Interviewer: What surface does this 93-residue minibinder cover?

Designer: A mostly helical face, with an adjoining strand and loops, on the polymerase beta nucleotidyltransferase domain-containing protein from Rhodopila globiformis. Every structure and binding outcome here is computed, not measured.

Interviewer: The target sequence is: MGSSAELLQRFRRDAERLYPVRLDRAILFGSRARGDAREDSDWDIALFIADFDRGRESRPLNFLCADYRLRGLKVSAIGLPTNRHGVDPGLLKHIDHDGVSL

The starting binder is: MKGLFIAITSPVGLTEEEAKEIAKEILKILKKFGIKEKNIEIEIKKGATPKEGDINILIKKKLSEKTRKKLEKELKKFAKSKKDLELDFKVLK

Co-folded model of the target and the binder:
């Protein structure tokens, strides 16, 4: 089993393959990014994906997250449109303030 | 490793509180099938807005095809008893 850093990089690459050419950036945020996470804390990841449609496109991402949870990395990833349209300002503030690029 | 992924959504949206209550009811169903909590992960999936909560449930245990089909049928009956719940299942390898 690889380190969390290795698994996160694999997750990032798998997410890019899932949304080819469309993945603009992957941002770790939340307690893991701040360094105050508990051992059982999720790895909160925001994926900025061009023209992302939550209703039609979230399922493959959710399956990918489930696969990584079976491998021991508790990934909680959310797809967001790259133009940020319709995204909760509070969520964006946390991502912008605490986020670390993968 | 093998498991069953269950996605629960509502086209009218779920708040976090609503999603937690639904997840509790689903846990009761899973316990009836002998699935121990240590083999269950529940994520109240955050969306782009607070009203876009989804429920993702991962059963980290291989189920026989017979048990899986019975569980899926029971969960579908639960979803019909609730307004606008939609279920998807994926067997994970």

What lies on that face?

Designer: Target F63, A66 and L70 form a hydrophobic patch among charged R54, R59, D67 and R69. Binder strands and loops lie across it.

Interviewer: Binder K90, on the fourth strand, rests against target F63. Is K90R a good or bad idea for binding?

Designer: Neither, really; predicted binding holds steady. Arginine, also long and positive, keeps that contact. The start remains our working design, which only an improvement replaces.

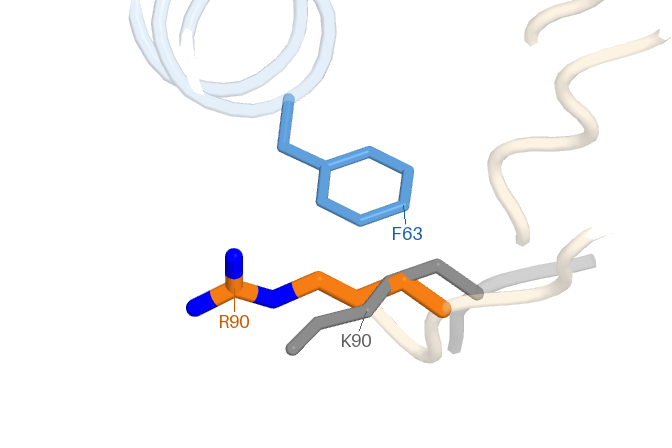
K90R beside target F63, with the old side chain gray, the new one orange and target residues blue. Only one of the repeated predictions is pictured each time, with dashes for its possible hydrogen bonds; only those that persist from model to model count as bonds in the text.

Interviewer: Loop residue E52 forms a salt bridge with target R54, while helical K80 has no steady target contact. Would E52D with K80E bind better or worse?

Designer: About the same, by prediction. The shorter aspartate keeps the bridge and adds a backbone hydrogen bond to R54.

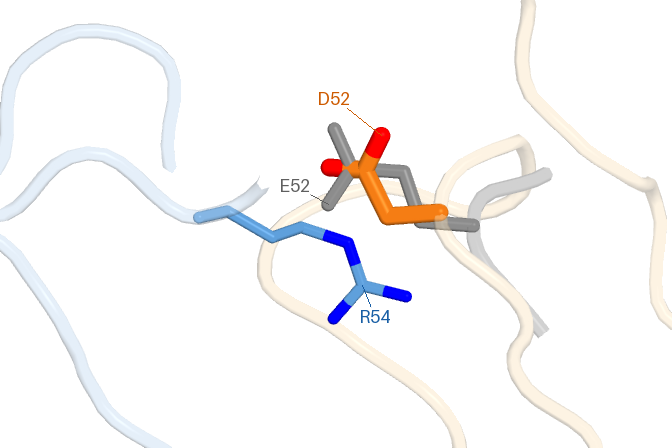
E52D beside target R54.

Interviewer: Second-strand E43 bridges to target R69 and hydrogen-bonds to S76, near negative D42. Binder loop residue A48 touches target V87 and bonds backbone to backbone with target D88. Is E43D with A48E a stronger binder?

Designer: No, it is predicted to bind about as well. Aspartate hardly reaches its partners, while E48 lies against target R54 and G86, perhaps compensating.

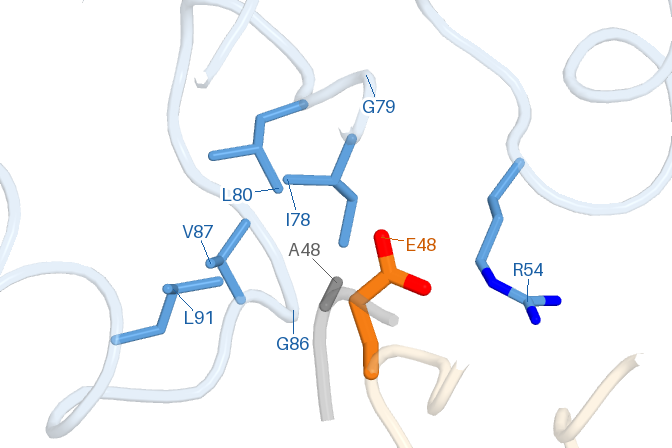
A48E with target residues including R54, G86 and V87.

Interviewer: Second-strand K45 hydrogen-bonds to target N62 and the A77 backbone. How would you classify K45W with A48S, beside target V87?

Designer: Neutral for predicted affinity. Tryptophan covers target S76, A77 and I78, and serine bonds to the target's G86 backbone. These contacts may offset the lost ones.

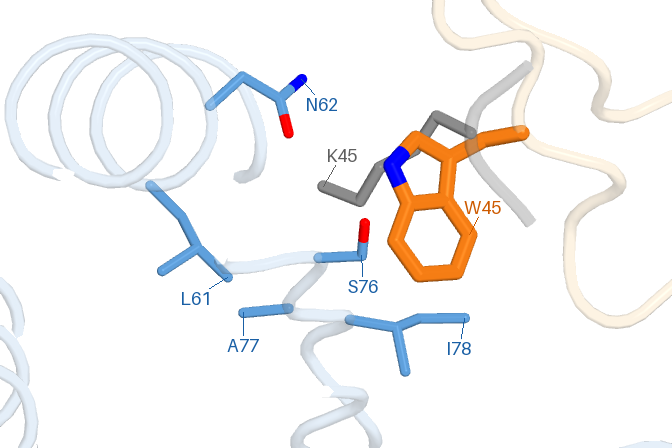
K45W with target residues including S76, A77 and I78.

Interviewer: M1, at the binder's tip, touches target L70. M1L: good idea or bad?

Designer: Neither; modelled binding holds. Leucine makes no lasting contact, suggesting that methionine contributes little.

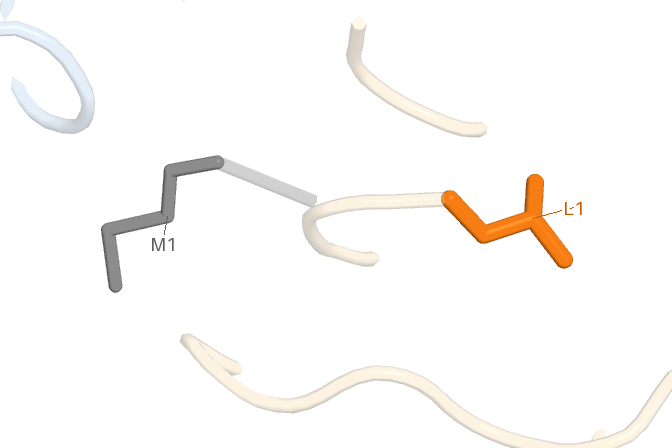
M1L, with the old binder laid onto the new pose and no target residue close enough to draw.

Interviewer: Second-strand E41 pairs with target R69, and third-strand D54 with target R54. Better or worse with E41L and D54K?

Designer: Neither, in the prediction. Both salt bridges go, and lysine only grazes target S58 and N62. The bridges seem dispensable, though a new contact between binder A48 and target R54 may compensate.

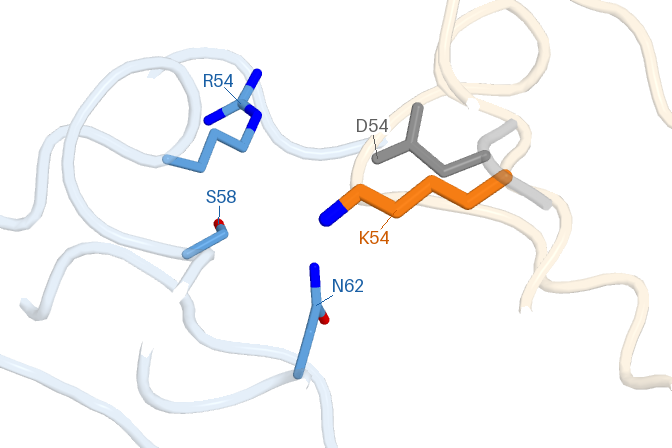
D54K with target R54, S58 and N62.

Interviewer: Does K45E, reversing the charge beside target N62 and A77, make a stronger binder?

Designer: No, its computed binding is similar. Glutamate merely brushes target R54 and N62, so lysine's hydrogen bonds appear optional.

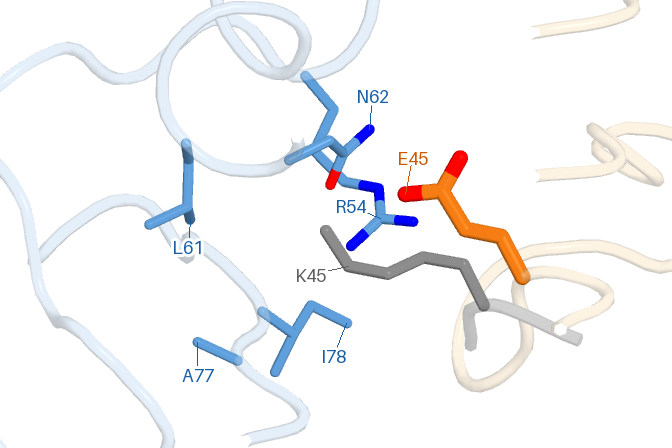
K45E with target residues including R54, N62 and A77.

Interviewer: Classify E43M, which removes the acid near target D42, R69 and S76.

Designer: Neutral, as modelled. Methionine leans on R69. Relief from repulsion by D42 may balance the lost polar bonds.

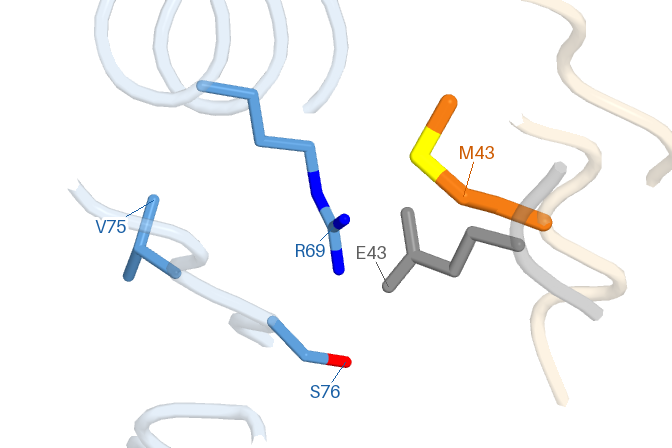
E43M with target R69, V75 and S76.

Interviewer: First-strand F5 sits against target N62, F63 and A66. Is F5V a good idea alongside E52R, which replaces a partner of target R54?

Designer: Predicted binding holds steady. Valine keeps F63 and A66, while arginine loses touch with the target. Binder A7, T9 and S10 gain contacts with target F63, R59 and R54 respectively, possibly offsetting the losses.

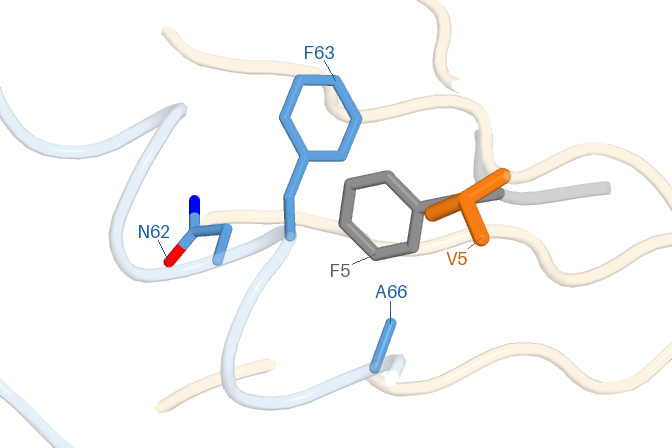
F5V with target N62, F63 and A66.

Interviewer: First-strand T9 grazes target R59, and third-strand L58 meets target L70. Would T9E with L58W bind better or worse?

Designer: Worse than the working design, by prediction. No reliable bound arrangement emerges. Tryptophan may be too bulky there, but either change could be responsible.

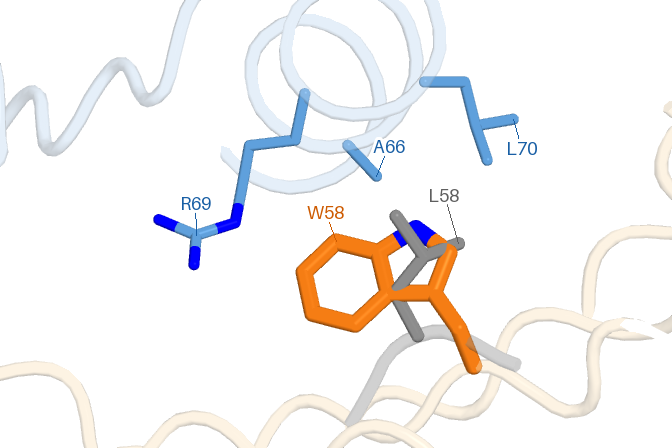
L58W with target A66, R69 and L70.

Interviewer: Loop residue K60 also leans on target L70. Is K60T stronger?

Designer: No, it is expected to bind about as well. The shorter threonine scarcely reaches L70, so that contact seems minor.

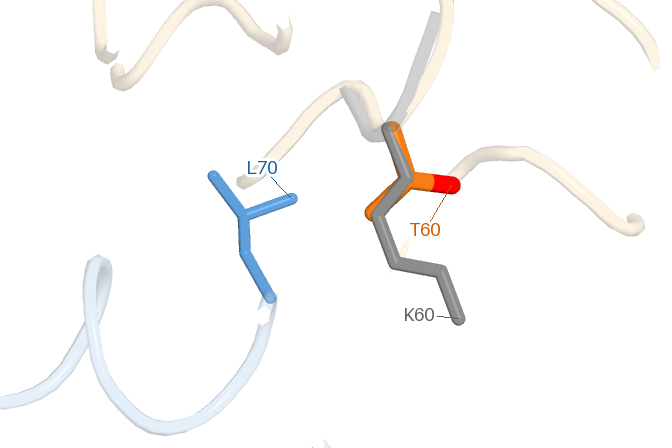
K60T beside target L70.

Interviewer: How do you classify K90M, which removes the charge beside target F63?

Designer: Neutral for computed affinity. Methionine still meets the ring, suggesting that lysine's hydrocarbon stem supplies the contact.

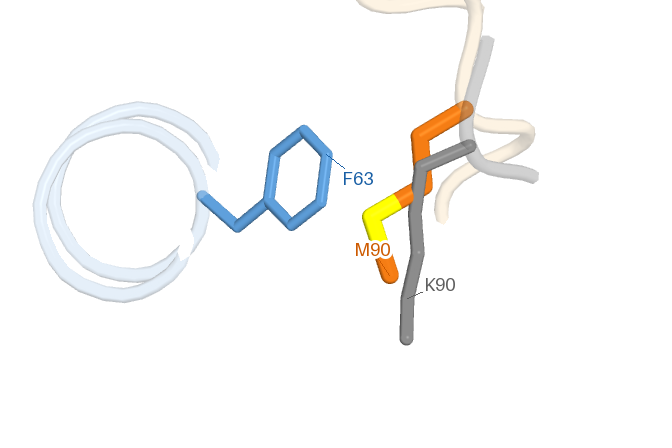
K90M beside target F63.

Interviewer: E41P and K90Q together replace partners of target R69 and F63. Good idea or bad?

Designer: Bad; predicted binding drops sharply, with no dependable placement on the target. Proline lacks a backbone amide hydrogen and may disrupt the second strand, which would fit leucine being tolerated there. A contribution from K90Q cannot be excluded.

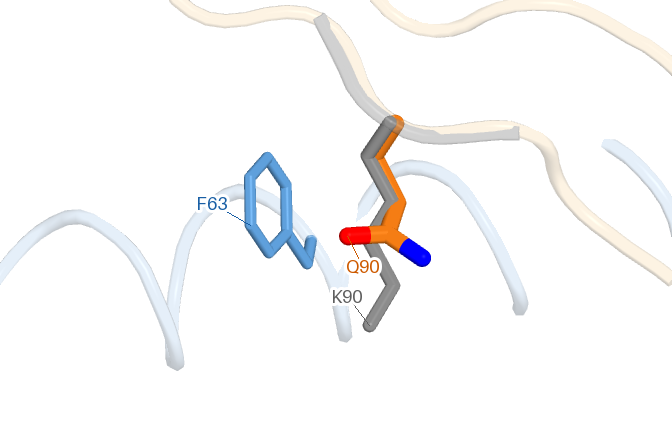
K90Q beside target F63.

Interviewer: Would M1Y, replacing the methionine against target L70, bind better or worse?

Designer: About the same in the model. Like leucine, tyrosine finds no stable contact, perhaps because the chain end is mobile.

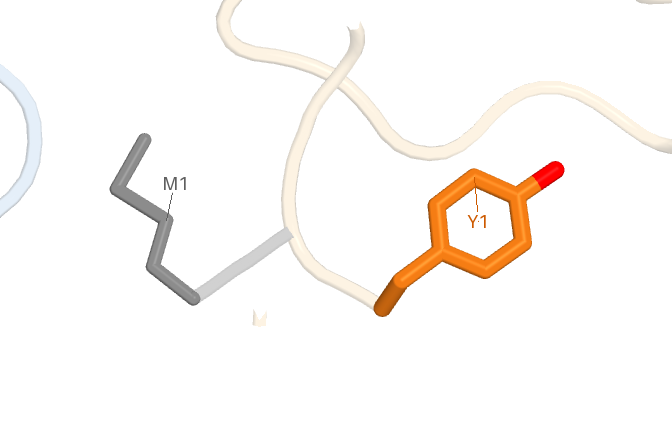
M1Y, with the old binder laid onto the new pose and no target residue close enough to draw.

Interviewer: Is M1I, at that same spot, stronger?

Designer: No, predicted binding is similar. Isoleucine does retain target L70, so keeping or losing this contact seems to matter little.

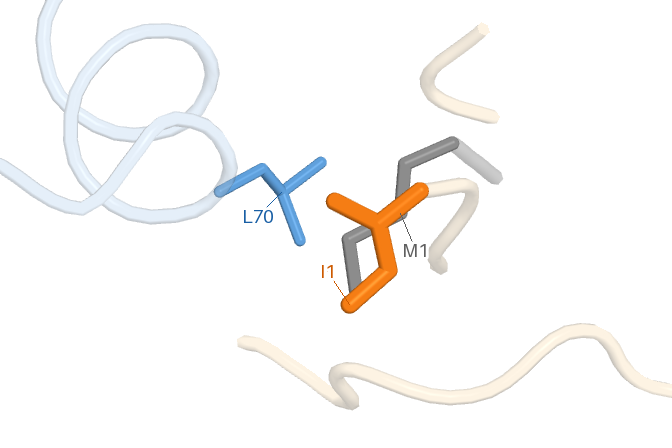
M1I beside target L70.

Interviewer: Classify F5K, replacing the ring against target N62, F63 and A66.

Designer: Strongly affinity-enhancing in the prediction, and it becomes the working design. Lysine still lies against F63 and A66 and adds a salt bridge to target D67. Binder A7, T9 and S10 gain contacts too, but they also do in the neutral variant containing F5V. The likelier explanation is therefore a stem that covers the hydrophobic patch while a polar tip reaches D67.

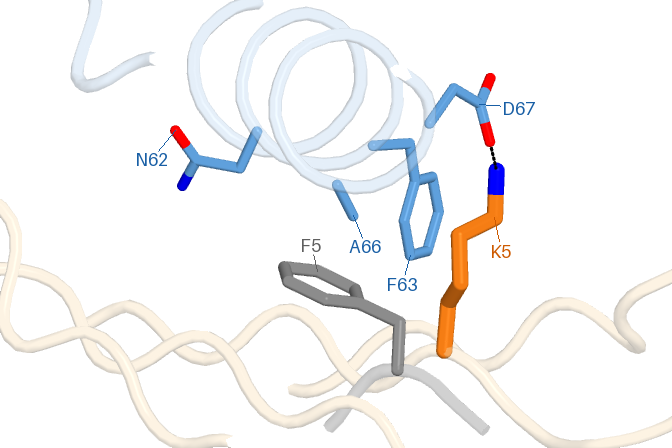
F5K with target N62, F63, A66 and D67.

Interviewer: Binder L58 touches target L70. Binder D88, on the fourth strand, touches target F63 and forms a salt bridge with R59. L58Q with D88Y: good idea or bad?

Designer: Bad; modelled binding falls steeply, leaving no trustworthy pose. Losing a hydrophobic contact, a charge pair or both could explain it.

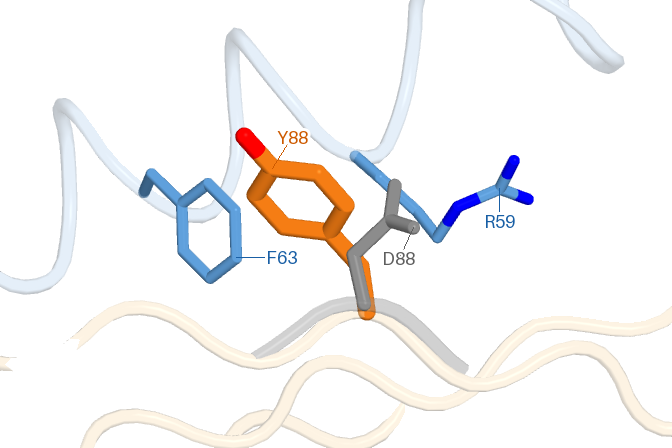
D88Y with target R59 and F63, the variant laid onto the earlier design's pose.

Interviewer: K5 now meets target F63, A66 and D67, while fourth-strand F89 only skims F63. Better or worse with K5Q and F89L?

Designer: About the same by prediction, so K5 and F89 stay. Glutamine touches F63 and hydrogen-bonds to D67, while leucine remains marginal. A neutral polar tip may suffice, although binder K90 also picks up a salt bridge to D67.

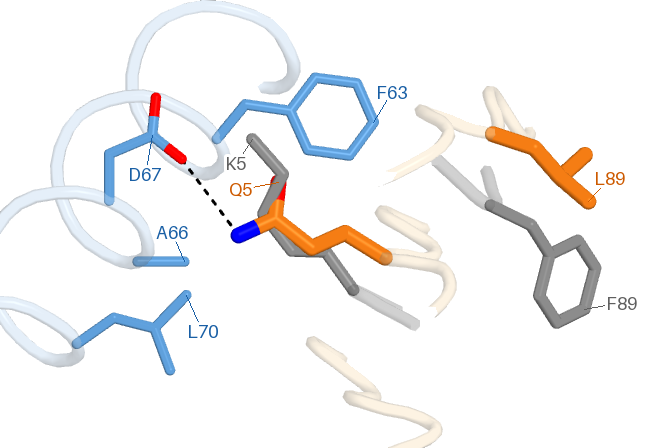
K5Q and F89L with target F63, A66, D67 and L70.

Interviewer: E52 lies against target R54 in a salt bridge, and fourth-strand L92 touches target L70. Is E52Q with L92I a stronger binder?

Designer: Yes, it is predicted to be far stronger, and both changes are kept. Glutamine stays against R54 without the bridge, and isoleucine stays on L70. Those contacts don't explain the gain. Isoleucine's branched side chain generally suits strands, but neither change is tested alone.

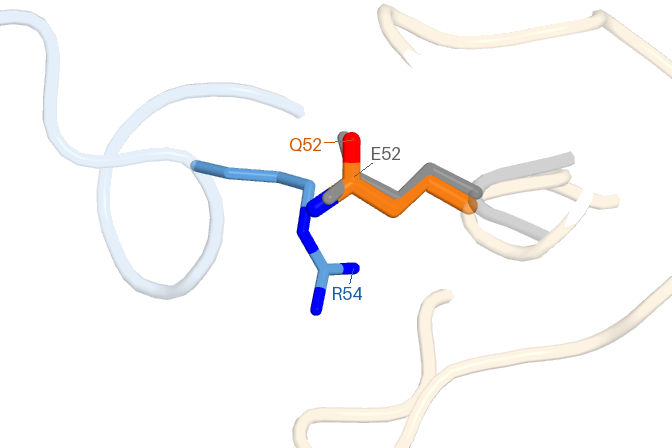
E52Q beside target R54.

Interviewer: Which design comes out best overall?

Designer: The one carrying F5K, E52Q and L92I. It has a confidently modelled interface and is predicted to bind far better than the start.

Its sequence is: MKGLKIAITSPVGLTEEEAKEIAKEILKILKKFGIKEKNIEIEIKKGATPKQGDINILIKKKLSEKTRKKLEKELKKFAKSKKDLELDFKVIK

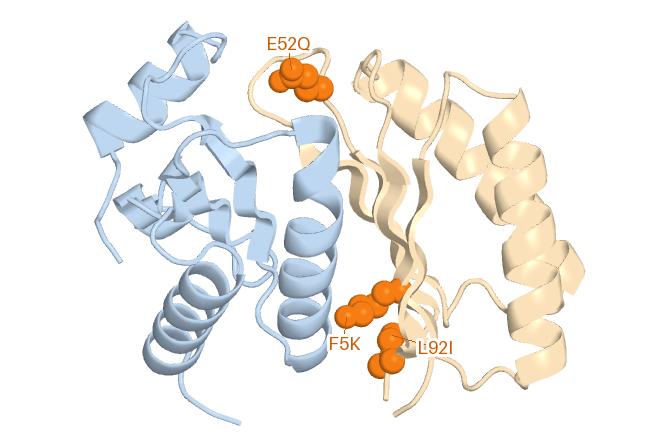
The final complex, with the target pale blue, the binder pale orange and side chains that differ from the start as orange spheres.

Interviewer: So what does this target want from a binder?

Designer: The predictions favor covering its hydrophobic patch while pairing with the polar rim. The clearest case is binder position 5, where a long side chain with a polar tip crosses target F63 to reach D67. Binder L58 and I92 supply aliphatic contacts around target L70, and position 90 accepts lysine, arginine or methionine against F63. At the rim, the best design sets binder E86 and D88 against target R59, Q52 against target R54, and K45, D54 and N56 around target N62.

Binder positions 1, 43, 45, 48 and 60 look tolerant. The predictions disfavor proline at 41, tryptophan or glutamine at 58, and tyrosine at 88, though each appears only in a paired change, and T9E and K90Q remain suspects too.